Side-chain changes in a minibinder against a Bdellovibrionales ankyrin repeat domain-containing protein

The starting design was a 65-residue minibinder that rested its first and third helices against an ankyrin repeat domain-containing protein from Bdellovibrionales. Nothing here was measured: the structures and all effects on binding are a structure prediction model's guesses, presumably sensible ones.

Starting design: DDELLELQIGIFRRAFPPRTAARLARKLRRAHRRLRKLYSGQAFRMAMRKTFLRIVAEQERRERQ

Target, possibly a single domain of the protein: MLKGFNSDVEFDGRTYHVQTEDWGQRNPFLVSRVFLHGAVLRTLKTSYTDVLPEALAKDKQALHLAMELQHQKILDLLLSGKLVN

On the binder's first helix, L7, I11 and A15 lay along the target from L56 to A62, while R14 made polar contacts with target D59 and Q61. On its third helix, M46, R49 and L53 faced the target's helical stretch from L65 to Q72. Binder F52 spanned target L56 and L65, and binder V56 and E60 met the target loop at P53. This design was the first baseline, and each mutation was made on the baseline and judged against it.

The first mutation, H32Y, was predicted to make little difference and was not kept. On the binder's second helix, neither histidine nor the larger tyrosine made lasting contact with the target.

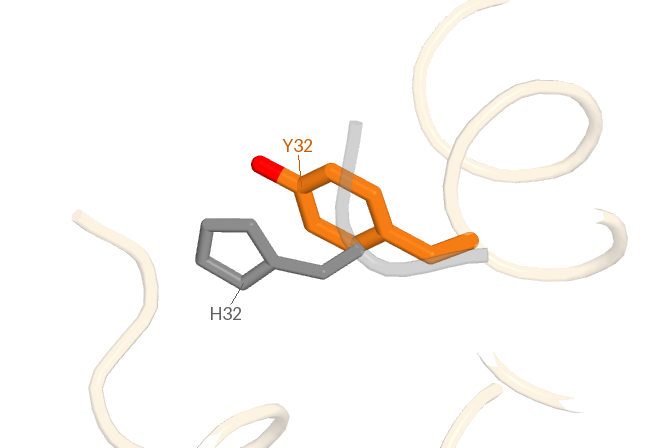
H32Y, with no target residue near enough to draw; close-ups show the old side chain in gray, the new in orange and target residues in blue. Only one of the repeated predictions is pictured each time, with dashes for its possible hydrogen bonds; some don't hold up in repeat predictions, and the text doesn't count them.

R14W was expected to hurt binding and was dropped. The first-helix arginine had formed a salt bridge with target D59 and a hydrogen bond to Q61, whereas the tryptophan could not be placed reliably. Losing the positive charge opposite an aspartate was a plausible cause.

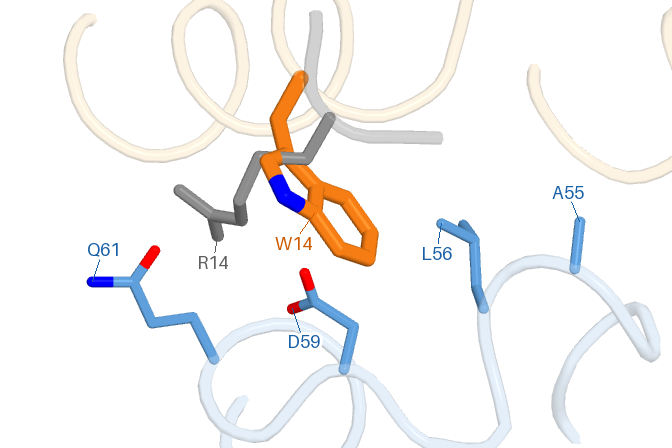
R14W beside target A55, L56, D59 and Q61.

L53F, on the third helix, was predicted to be helpful and became the baseline. Leucine had touched only target L69, but phenylalanine also reached L52, L65 and A66. The larger ring probably filled a hydrophobic space between the target's loop and helix that leucine had left partly empty.

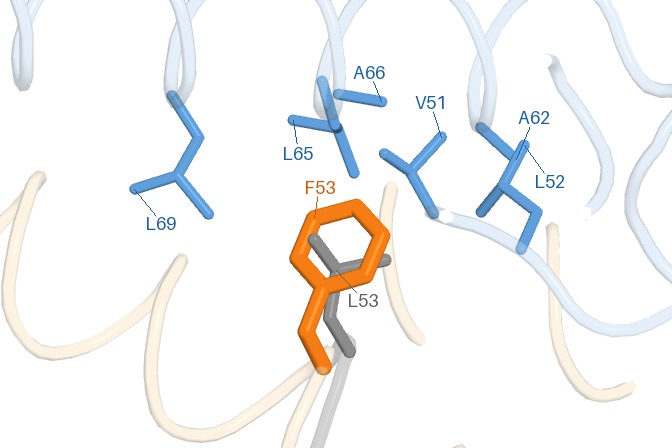
L53F among target L52, L65, A66 and L69.

At the same position, F53Y was predicted to be very harmful, so phenylalanine stayed. Its contacts with target L52, L65, A66 and L69 gave way to an uncertain placement. Tyrosine adds only a hydroxyl, which suggested that this nonpolar site lacked either the room or a hydrogen-bonding partner for it.

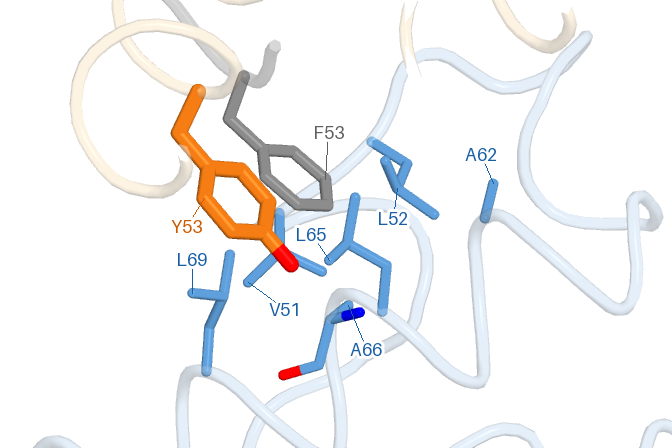
F53Y with target L52, L65, A66 and L69.

The design carrying A15S was expected to bind about as well as the baseline and was set aside. This first-helix alanine had rested against target A55 and L56, while serine only grazed them and D59. Those small nonpolar contacts apparently mattered little.

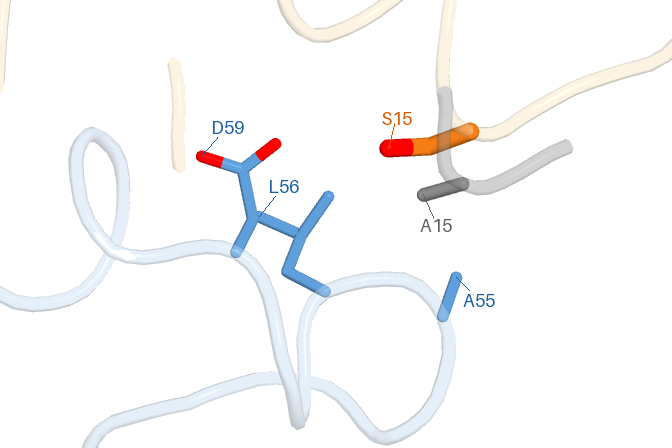
A15S near target A55, L56 and D59.

I11Q was expected to hurt badly and was discarded. From the first helix, isoleucine had nestled among target L56, D59, Q61 and A62, but no dependable arrangement emerged for glutamine. A flexible, polar amide was probably a poor substitute for a branched hydrocarbon against the target's leucine and alanine.

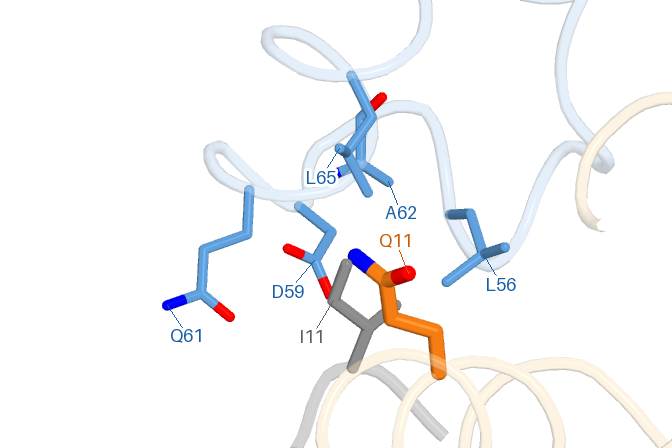
I11Q amid target L56, D59, Q61 and A62.

A57R was expected to help, and it joined F53 in the baseline. Alanine on the third helix had made no consistent target contact. Arginine lay against target P53 and hydrogen-bonded to the backbone of D50, so its length seemingly extended the interface along the loop.

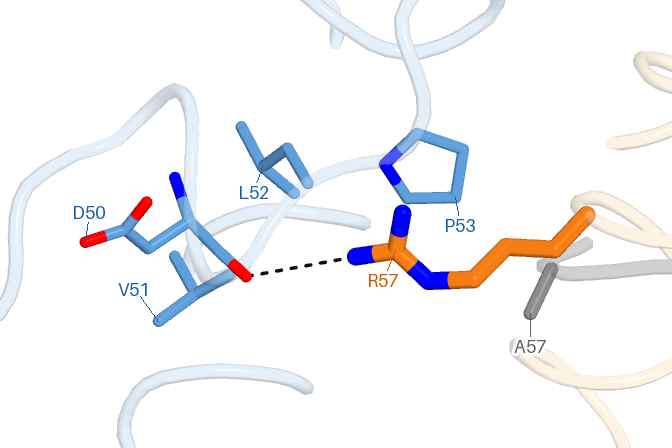
A57R beside target D50, V51, L52 and P53.

In a binder loop, Y39L was predicted to be harmful and was not adopted. Neither residue steadily touched the target, although binder R49 lost its contacts with target L65 and L69. An indirect effect on the third helix was possible, but the contacts did not establish a cause.

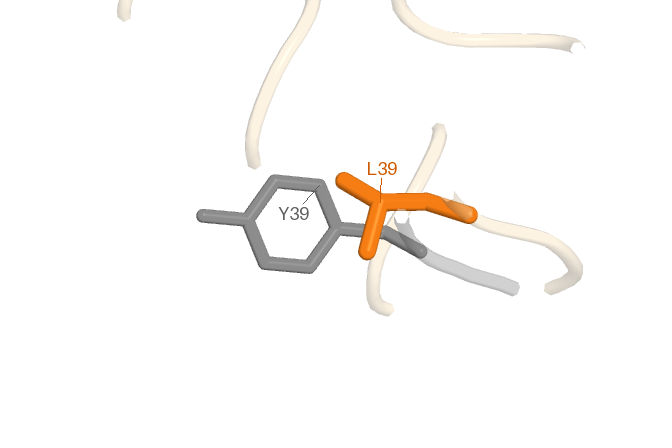
Y39L, with no target residue close enough to be shown.

M46Q was predicted to be very helpful and was carried forward with F53 and R57. Methionine, on the third helix, had leaned on target Q72. Glutamine kept that contact, touched L69 and formed a hydrogen bond to the L69 backbone. An amide can donate a hydrogen bond where methionine's side chain cannot, which may have contributed to the gain.

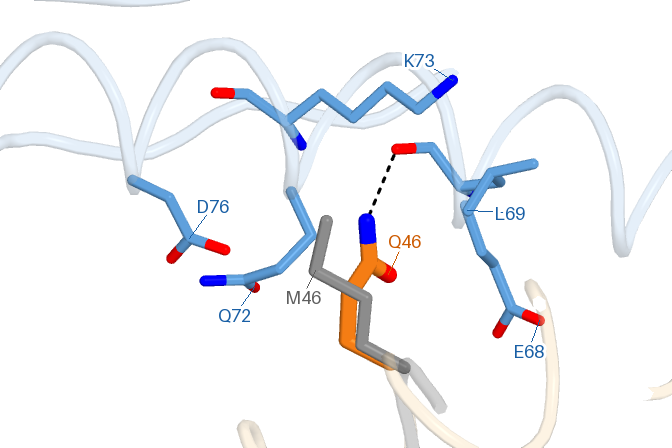
M46Q facing target L69, Q72, K73 and D76.

R49I was predicted to be harmless but no improvement, and the baseline stood. The third-helix arginine had contacted target E68 and L69, forming a salt bridge with E68. Isoleucine touched both and L65, while binder R45 took over the salt bridge, perhaps in compensation. Binder Q46 also switched its hydrogen bond from the target's L69 backbone to D76, and binder R57 lost its bond to target D50, so neither backbone bond appeared indispensable.

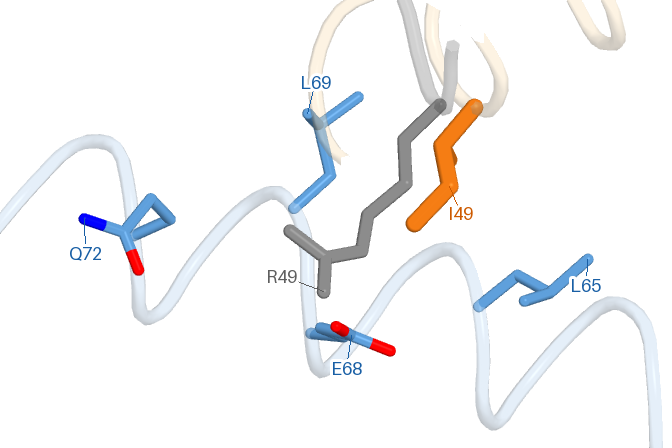
R49I alongside target L65, E68, L69 and Q72.

Q46R was expected to hurt severely, and glutamine was retained. Arginine only brushed target Q72 and D76, giving up both the contact with L69 and the backbone hydrogen bond. Together with the methionine result, this suggested that the site suited a neutral hydrogen-bonding side chain of moderate length.

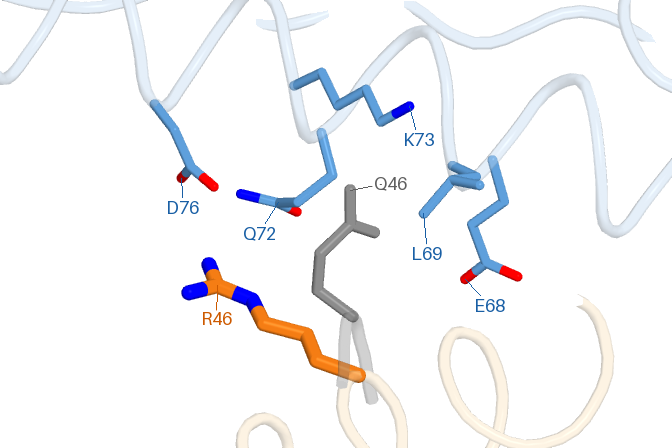
Q46R facing target L69, Q72, K73 and D76.

Back on the first helix, L7F was expected neither to help nor to hurt and was left out. Leucine had touched target Q61 and L65. Phenylalanine kept only Q61, but binder Q8 and R49 picked up L65, possibly offsetting the loss.

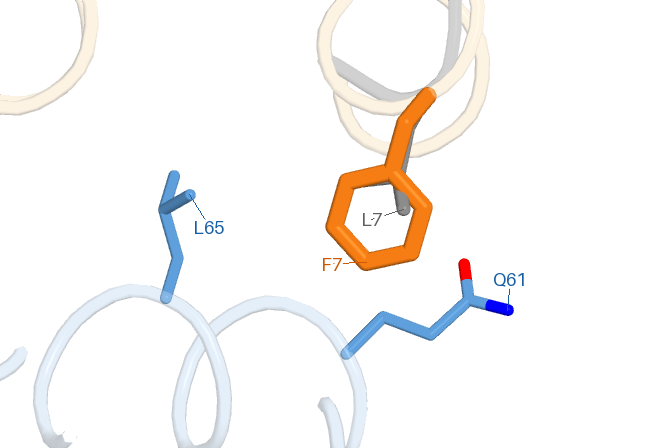
L7F next to target Q61 and L65.

The prediction for K50R was essentially neutral, and lysine remained. Lysine had lain against target L69 from the third helix, whereas arginine scarcely reached it. The exchange preserved the positive charge, and the weakened contact seemed to be a minor one.

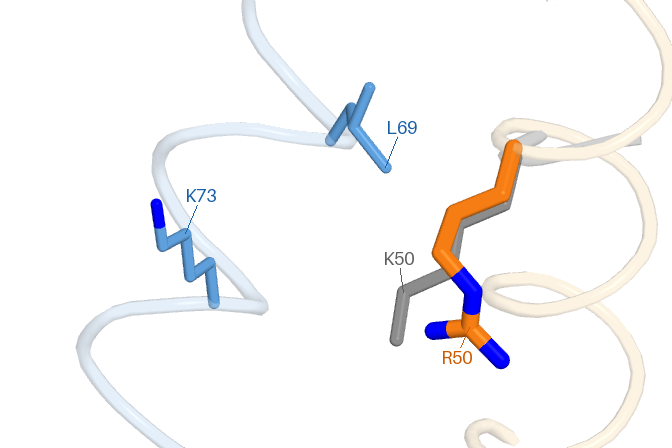
K50R near target L69 and K73.

R14H was predicted to be highly harmful and was rejected. Where arginine had bonded to target D59 and Q61, histidine could not be positioned with confidence. It is shorter and mostly uncharged at neutral pH, so, like tryptophan, it probably could not replace the salt bridge.

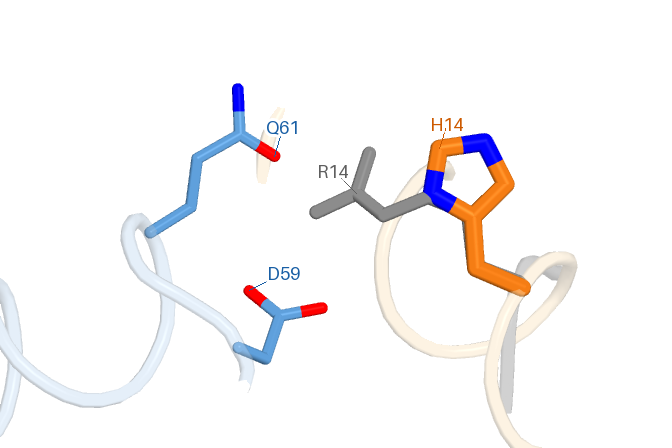
R14H opposite target D59 and Q61.

Tried again on the baseline that now held Q46 and R57, F53Y was still expected to hurt greatly and was not kept. Phenylalanine by then contacted target P53 and L56 as well as L52, L65, A66 and L69, while tyrosine's placement was again unresolved. These nonpolar surroundings presumably remained unsuited to a hydroxyl.

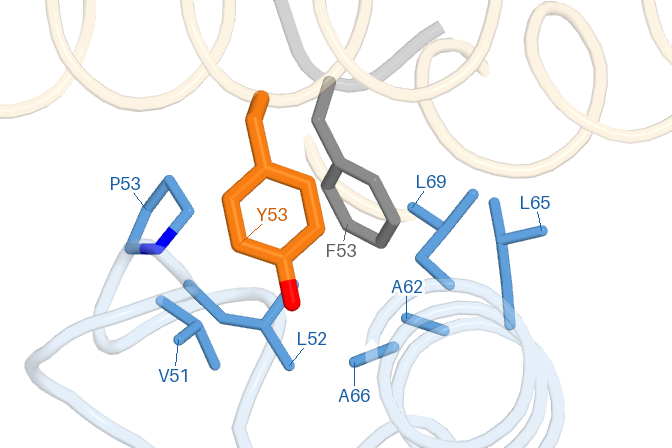
F53Y among target L52, P53, L65, A66 and L69.

V56I was predicted to be strongly harmful, leaving the baseline unchanged. Both side chains touched target P53 and L56 from the third helix, so the direct contacts did not explain the result. Elsewhere, binder I11, F16 and F52 lost contact with target D59, A55 and L56, respectively, although binder A15 gained L56. The added methylene may have nudged a closely fitted loop out of place.

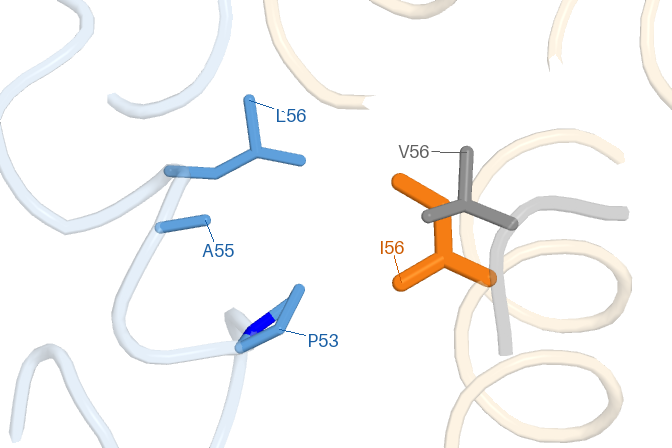
V56I against target P53, A55 and L56.

The best design overall combined M46Q, L53F and A57R. It had a confidently modelled interface and was predicted to bind far better than the start.

Final design: DDELLELQIGIFRRAFPPRTAARLARKLRRAHRRLRKLYSGQAFRQAMRKTFFRIVREQERRERQ

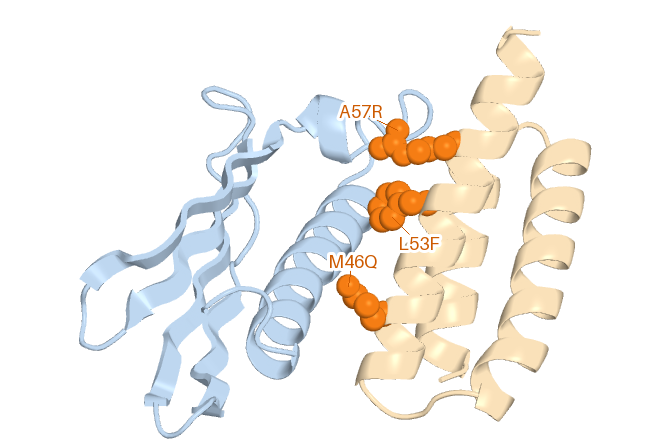
The final complex, with the target in pale blue, the binder in pale orange and the side chains from M46Q, L53F and A57R as orange spheres.

Against this target, the predictions favored a hydrophobic center bordered by polar contacts. The center called for phenylalanine at binder position 53, between the target's loop and helix, supported by isoleucine at 11 and a compact valine at 56. Binder F52 and E60 also lined the interface but were never varied. At the border, the preferred binder residues were arginine at 14 for target D59 and Q61, glutamine at 46 for target L69 and Q72, and arginine at 57 for target D50 and P53.

Binder positions 7, 15, 32, 49 and 50 each tolerated the one substitution tried. The predictions argued against a hydroxyl on the ring at 53, a polar amide at 11, extra bulk at 56, aromatic replacements at 14, arginine at 46, and leucine in place of the loop tyrosine at 39, even though that tyrosine made no lasting contact with the target.